The target is a DUF2087 domain-containing protein, possibly a single domain of it, and the binder is an antibody Fv.

Target sequence: MEDNKMTESEMKFRDATIRNFFDKEGRLKSIPGQKKKKLVLLEHLISKLNAENQYTEKEINAFIKQYHDDFCTIRREFIVQGFMDREDNMYRINGREMWTKWEELK

Starting Fv: VH: QVQLLESGGKLVKPGGSLRLSCAASGFRFAIHQMIWIRQAPGKGLEWISYIDSIGKSTIYADSLMGRFTISRDNAKNSLYLQMNSLRTEDTAVYYCARGGNDYYDEGGGLDALDHWGQGTLVTVSS VL: DIVMTQSPLSLPVTPGEPASISCRSSQSLYNYYYGNVLEWYLQKPGQSPQLLIYLVSNRASGVPDRFSGSGSGTDFTLKISRVEAEDAGVYYCMQNLNRRYTFGGGTKVEIK

The predicted pose of the binder on its target:
Amino acid sequence: MEDNKMTESEMKFRDATIRNFFDKEGRLKSIPGQKKKKLVLLEHLISKLNAENQYTEKEINAFIKQYHDDFCTIRREFIVQGFMDREDNMYRINGREMWTKWEELK
Amino acid sequence: QVQLLESGGKLVKPGGSLRLSCAASGFRFAIHQMIWIRQAPGKGLEWISYIDSIGKSTIYADSLMGRFTISRDNAKNSLYLQMNSLRTEDTAVYYCARGGNDYYDEGGGLDALDHWGQGTLVTVSS
Amino acid sequence: DIVMTQSPLSLPVTPGEPASISCRSSQSLYNYYYGNVLEWYLQKPGQSPQLLIYLVSNRASGVPDRFSGSGSGTDFTLKISRVEAEDAGVYYCMQNLNRRYTFGGGTKVEIK
């Protein structure tokens, strides 16, 4: 019931961040240093996965590597920021309530 | 130029099998979801199947009753549809389509079908 | 599955006049990340379908500004401000909210 809709301003910020950090070949140019922008990037990548699946580490590494060579950093951020949980080398996407949400940062 | 080219459509008898291919070029195939859609003669569009960029998640229209299998080979920039136990109602033009990627494609949003192949005709008839 | 209902089924239009096509979904098409996941496609005679509008109101690349989309929730509309001969064909709405795509039944636009 408390599912907040993204505002038009938030959508514009997200879209601008993605446009600035991904090149036209779809590769991530660099991992953003600013936390808000980094969370936008992480959420964007998570949106391309299926929340009903579980993924092996090899599958997550292969997925991330299509966007950026430093897949270990991004994979760790998925766990740290609550997007994913890991058990017995299997990764699953958490419900959005567990995520660190960029919309809530100042 | 983004290009998608379906192949493998032909006349097949009921109960037979057929494998369709879709060759992709002009874009990074491996980061796009891919979709099969069909159109029976004189009819509307019917979605068949979805596969995610890494080939892990596949989804099928319920009407297929498990008879079709979608797969992809990212090293070959190719999408496939294996069709088994074919029936006369499977007669259609089969299209592959690309799911959009909103950070570099001005004409597409996420999962919008922003590029389609020209189709390949499958005829199931005795 | 989400049912997409289009009206009208056939739409004869005089060149230069406006046209409006309605699409209704059996449930809300809202996605928390993208908004309402509703697209419009045009299939011209003898051609493959082509994307016209994505996410309700965004024109795909190369689509003229006489095409516009609107709506939210379950009710969506495609408008053509001044129909041209090249606009003839079958228009489909489509949703892909859960990556289970469903198309409307189509609206055939004919130029009188």

The site spans helical residues, including Arg14, Glu43, His44, Ser47 and Gln66, and loops around Lys5, Gly26 and Asn50. Binder residues are marked HC (heavy chain) or LC (light chain), and unmarked residues belong to the target. Numbering is sequential along each chain. All structures and effects described here are computed predictions, unverified by experiment. Each trial modifies the incumbent, the best design so far.

Trial 1 combines HC Y104W and LC R99N. HC Tyr104 rests against Gly26, while LC Arg99 hydrogen-bonds to the backbone of Ser47 and Leu49. The variant shows a large predicted loss in affinity, and no reliable complex emerges. Asparagine may be too short to reach those backbone groups, although the bulkier tryptophan could also be responsible.

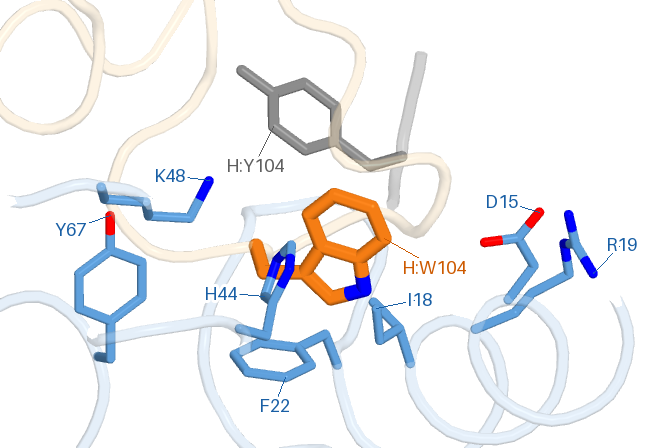
HC Y104W overlaid on the incumbent's pose near target Ile18, Phe22 and His44, with the old side chain gray, the new one orange and target residues blue. Dashes in these pictures mark polar contacts in a single prediction; a bond that most other predictions lack is treated as absent in the text.

Trial 2 makes HC Y103H, LC Y30W and LC Y33E. HC Tyr103 contacts Ile18 and His44, and LC Tyr30 touches Lys5 and bonds to the Met6 backbone. LC Tyr33 lies against Arg14, Glu43, His44 and Ser47, hydrogen-bonding to His44 and, through its backbone, to Arg14. Once these mutations are introduced, the Fv is predicted to bind far more weakly. Its placement is uncertain, but exchanging a well-packed ring for a carboxylate beside Glu43 is a plausible cause.

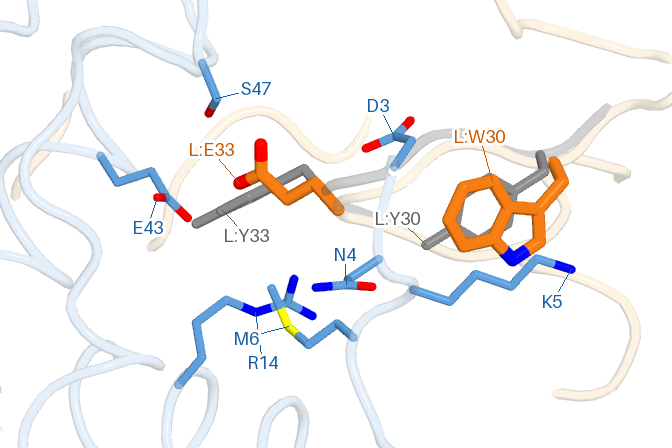
LC Y33E and Y30W overlaid on the incumbent's pose near target Lys5, Met6, Arg14 and Glu43.

Trial 3 pairs HC I31R with LC Y30V. HC Ile31 packs against Gln66 and Tyr67, and LC Tyr30 meets Lys5 and Met6. The pair strongly disfavors predicted binding and leaves no dependable pose. A long, charged arginine may fit poorly where a compact hydrophobic group sat, though the valine's share is unknown.

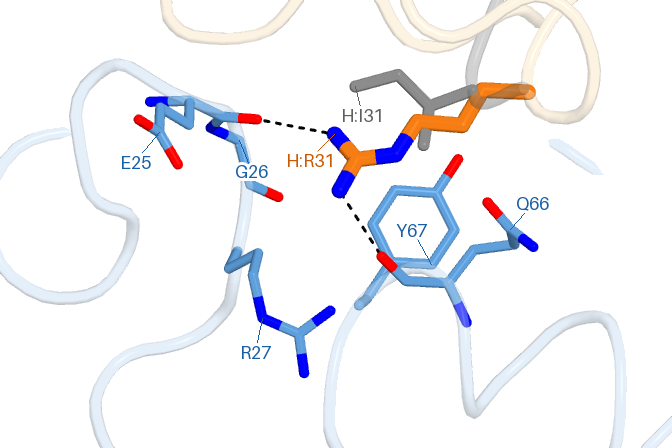
HC I31R near target Arg27, Gln66 and Tyr67.

Trial 4 introduces HC L110A, at a position without stable target contact, and LC Y30I, again replacing the tyrosine beside Lys5 and Met6. The result is a predicted gain in affinity, and this variant becomes the incumbent. LC Ile30 keeps the Lys5 packing but gives up the Met6 hydrogen bond, while LC Tyr33 now packs against Met6. HC Ala110 makes no lasting contact. The loop may settle better around Met6, but neither mutation can be credited alone.

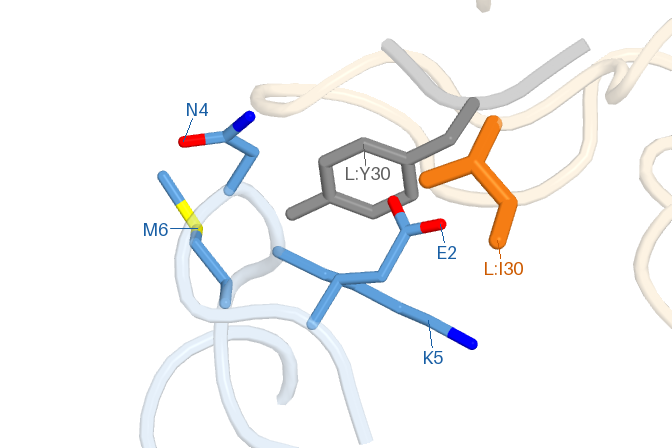
LC Y30I beside target Asn4, Lys5 and Met6.

Trial 5 tests HC D102E and LC Y33T. HC Asp102 has no persistent contact, whereas LC Tyr33 touches Met6, Arg14, Glu43, His44 and Ser47. With both in place, the Fv becomes a much weaker binder in the model. HC Glu102 adds no contact, and LC Thr33 retains only the backbone bond to Arg14. Threonine is probably too small to fill the site, and a new backbone bond between LC Tyr32 and Met6 does not compensate.

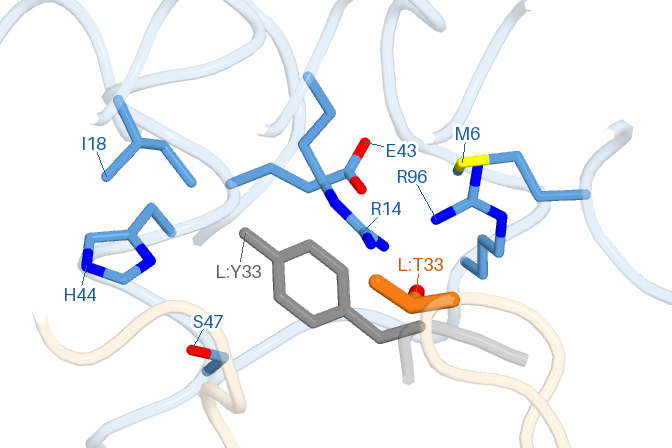
LC Y33T among target Met6, Arg14, Glu43, His44 and Ser47.

Trial 6 makes HC Q33D and HC Y103L. Neither original residue holds a steady contact in the incumbent. Together the mutations favor predicted binding, and both are carried forward. HC Leu103 packs against Gly26, while HC Asp33 does not engage the target. The HC Ala30 backbone gains a hydrogen bond to Gln66, and LC Tyr32 pairs backbone to backbone with Met6. Part of the benefit may therefore be indirect, through loop positioning.

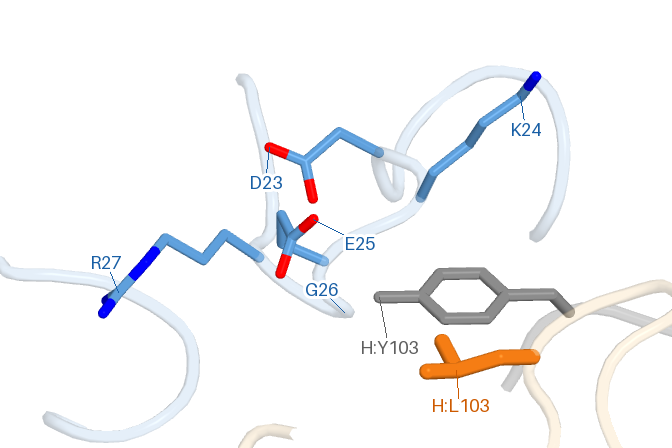
HC Y103L beside the target loop from Asp23 to Arg27.

Trial 7 combines HC R28S and HC I59D. HC Arg28 bonds to the backbones of Glu25 and Gln66 and packs against Glu25 and the like-charged Arg27. HC Ile59 only grazes Asn50. The computed affinity falls sharply. HC Ser28 bonds to Arg27 and the Glu25 backbone but loses the packing and the link to Gln66, and HC Asp59 holds no contact. HC Ser53 also releases Gln66. Arginine's reach may be worth more than relief from charge repulsion.

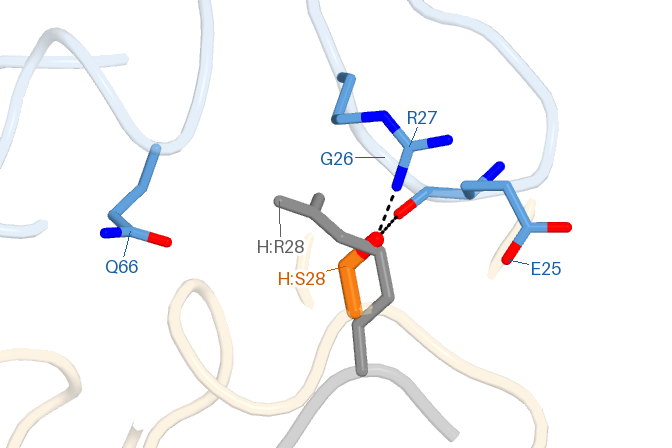
HC R28S near target Glu25, Arg27 and Gln66.

Trial 8 introduces HC Y104N, LC Y32D and LC G35E. HC Tyr104 now lacks a stable contact, and LC Gly35 brushes Lys5 and Met11. LC Tyr32 lies against Arg96 and Trp99 and bonds to the Met6 backbone. The resulting Fv is expected to bind much less tightly, and its pose is unresolved. Loss of aromatic packing or crowding at the former glycine could explain this.

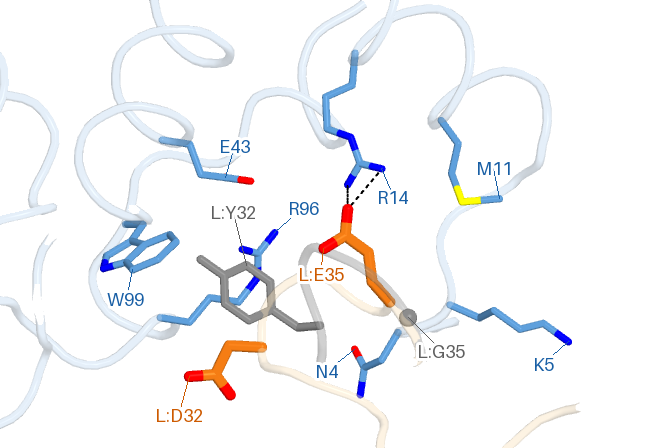
LC Y32D and G35E near target Lys5, Met11, Arg96 and Trp99.

Trial 9 makes HC K56V, HC E106G and LC N31D. HC Lys56 forms a salt bridge with Glu59, bonds to the Gln54 backbone and packs against Tyr55 and Glu59. HC Glu106 has no steady partner, and LC Asn31 skims Asn4 and Lys5. The set favors modelled binding and yields a new incumbent. HC Val56 keeps only the packing, HC Gly106 makes no stable contact, and LC Asp31 remains peripheral. HC Tyr104 gains His44 and LC Tyr32 gains Asn4 and Lys5, while HC Leu103 leaves Gly26. The added packing may outweigh the salt bridge, since exposed ion pairs often contribute little.

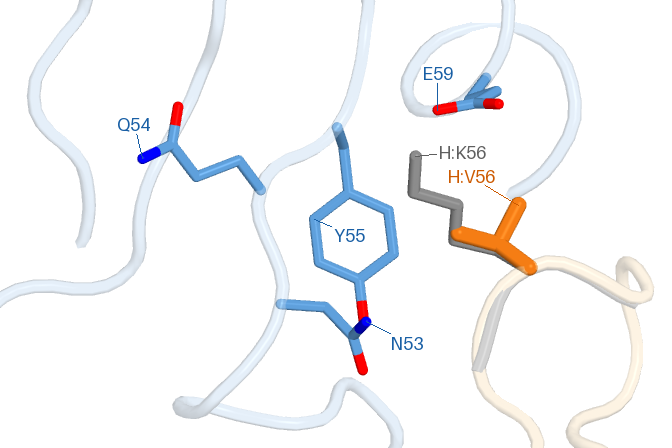
HC K56V beside target Gln54, Tyr55 and Glu59.

Trial 10 pairs HC S57N with HC Y104K. HC Ser57 hydrogen-bonds to Asn50 and Asn53, and HC Tyr104 rests on His44. The variant shows essentially no change in predicted affinity, so the incumbent stands. HC Asn57 preserves both bonds and adds packing, whereas HC Lys104 leaves His44 and just reaches Arg19. Either both changes are tolerated or their effects cancel.

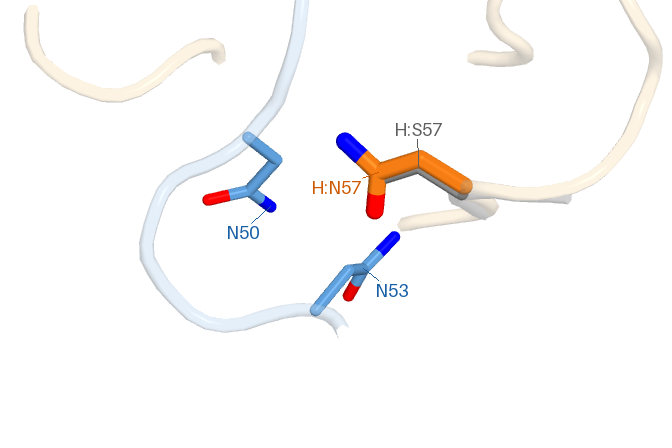
HC S57N beside target Asn50 and Asn53.

Trial 11 tests HC A30Q, HC D52T and LC Y33F. The HC Ala30 backbone bonds to Gln66, and HC Asp52 lightly touches Tyr55. LC Tyr33 packs against Met6, Arg14, Glu43 and Ser47 and bonds to His44. Once mutated, the Fv is a far weaker predicted binder. HC Gln30 adds packing on Gln66, and HC Thr52 grazes Lys48. LC Phe33 loses the His44 bond and trades its Arg14 and Ser47 packing for Arg96 and Trp99, suggesting that the hydroxyl helps position the ring.

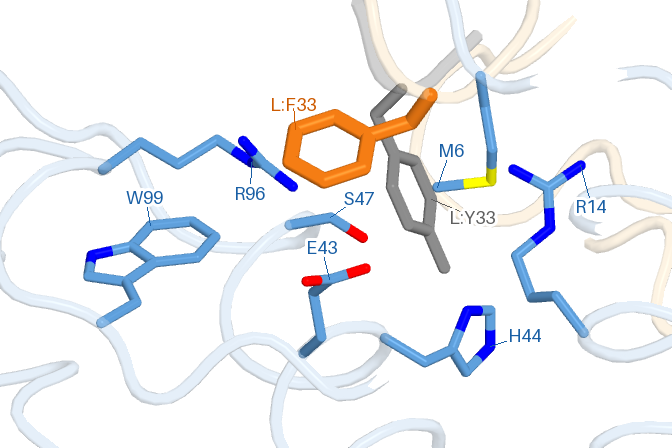
LC Y33F near target Glu43, His44, Arg96 and Trp99.

Trial 12 combines HC S57Y and LC Y32E. HC Ser57 bonds to Asn50 and Asn53. LC Tyr32 packs along Asn4, Lys5, Met6 and Arg96 and hydrogen-bonds to Glu103 and the Met6 backbone. These mutations heavily disfavor computed binding, and no trustworthy complex forms. Glutamate would remove the ring and bring negative charge near Glu103, while tyrosine may crowd the asparagines.

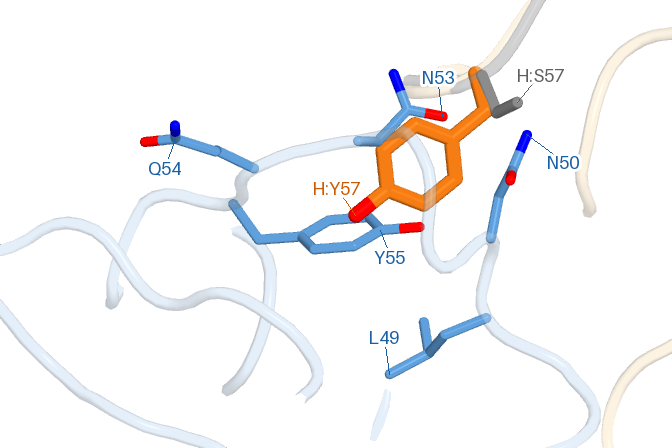
HC S57Y overlaid on the incumbent's pose near target Asn50, Asn53 and Tyr55.

Trial 13 introduces HC R28T, HC Y104F and LC Y34P. HC Arg28 links Glu25 and Gln66, HC Tyr104 contacts His44, and LC Tyr34 bonds to Ser47. Predicted affinity drops steeply, with no convincing pose to inspect. Threonine lacks arginine's reach and proline may distort the LC loop, making both likelier causes than the conservative phenylalanine.

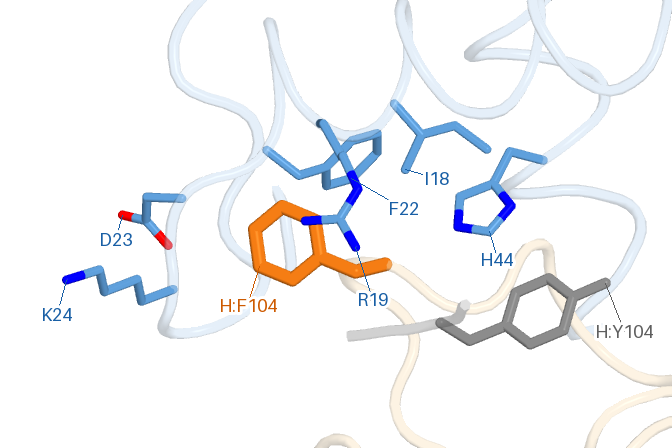
HC Y104F overlaid on the incumbent's pose near target Ile18, Arg19 and His44.

Trial 14 makes HC A30L, HC G108A and LC Y33K. HC Ala30 bonds to Gln66 through its backbone, HC Gly108 brushes Lys48, and LC Tyr33 occupies its site between Met6 and His44. The Fv is then modelled as a much weaker binder. HC Leu30 exchanges the Gln66 bond for packing, and HC Ala108 has no steady contact. LC Lys33 bonds to Arg14, His44 and Ser47 but loses the ring's packing, so hydrogen bonds alone appear insufficient here.

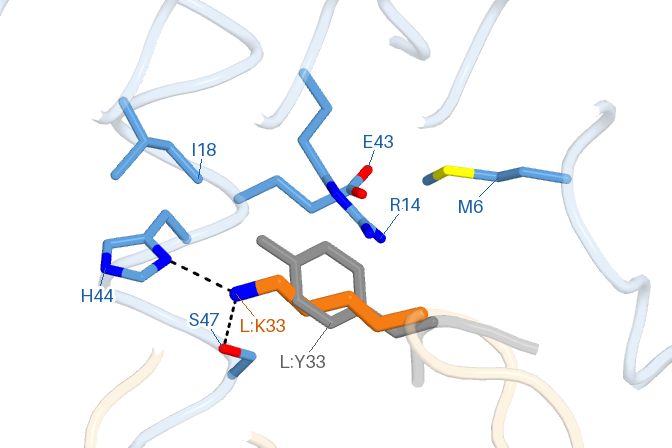
LC Y33K among target Arg14, Glu43, His44 and Ser47.

The best design overall comes from trial 9. It carries HC Q33D, K56V, Y103L, E106G and L110A with LC Y30I and N31D. It has a confidently modelled interface and is predicted to bind far better than the starting Fv.

Final Fv: VH: QVQLLESGGKLVKPGGSLRLSCAASGFRFAIHDMIWIRQAPGKGLEWISYIDSIGVSTIYADSLMGRFTISRDNAKNSLYLQMNSLRTEDTAVYYCARGGNDLYDGGGGADALDHWGQGTLVTVSS VL: DIVMTQSPLSLPVTPGEPASISCRSSQSLIDYYYGNVLEWYLQKPGQSPQLLIYLVSNRASGVPDRFSGSGSGTDFTLKISRVEAEDAGVYYCMQNLNRRYTFGGGTKVEIK

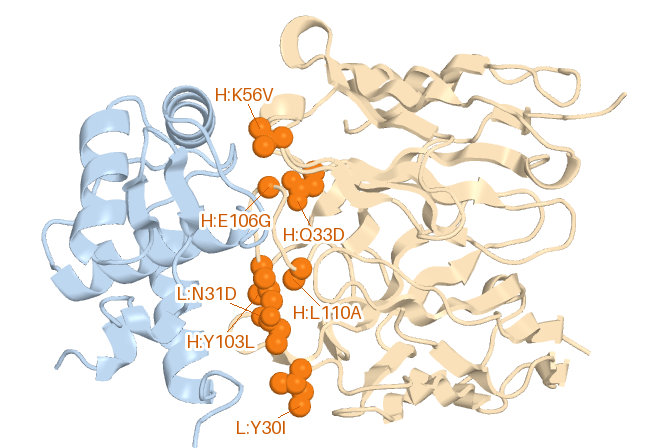
The final complex, with the target pale blue, the binder pale orange and side chains that differ from the start as orange spheres.

Because every trial combines mutations, preferences at single positions remain inferences. The predictions most consistently favor tyrosine at LC 33, which supplies both ring packing and a hydrogen bond to His44. They also favor keeping LC Tyr32 between Met6, Arg96 and Glu103, LC Tyr34 at Ser47, and the long arginines at HC 28 and LC 99 that reach the target backbone.

Compact hydrophobic side chains appear to suit HC 31 against Gln66 and Tyr67, HC 54 and 56 against Tyr55 and Glu59, and LC 30, as isoleucine, against Lys5. The Glu59 salt bridge seems dispensable. HC 57 accommodates a small polar residue, serine or asparagine, facing Asn50 and Asn53. The predictions argue against acidic residues at LC 32, any tested replacement of LC Tyr33, and shortening either arginine.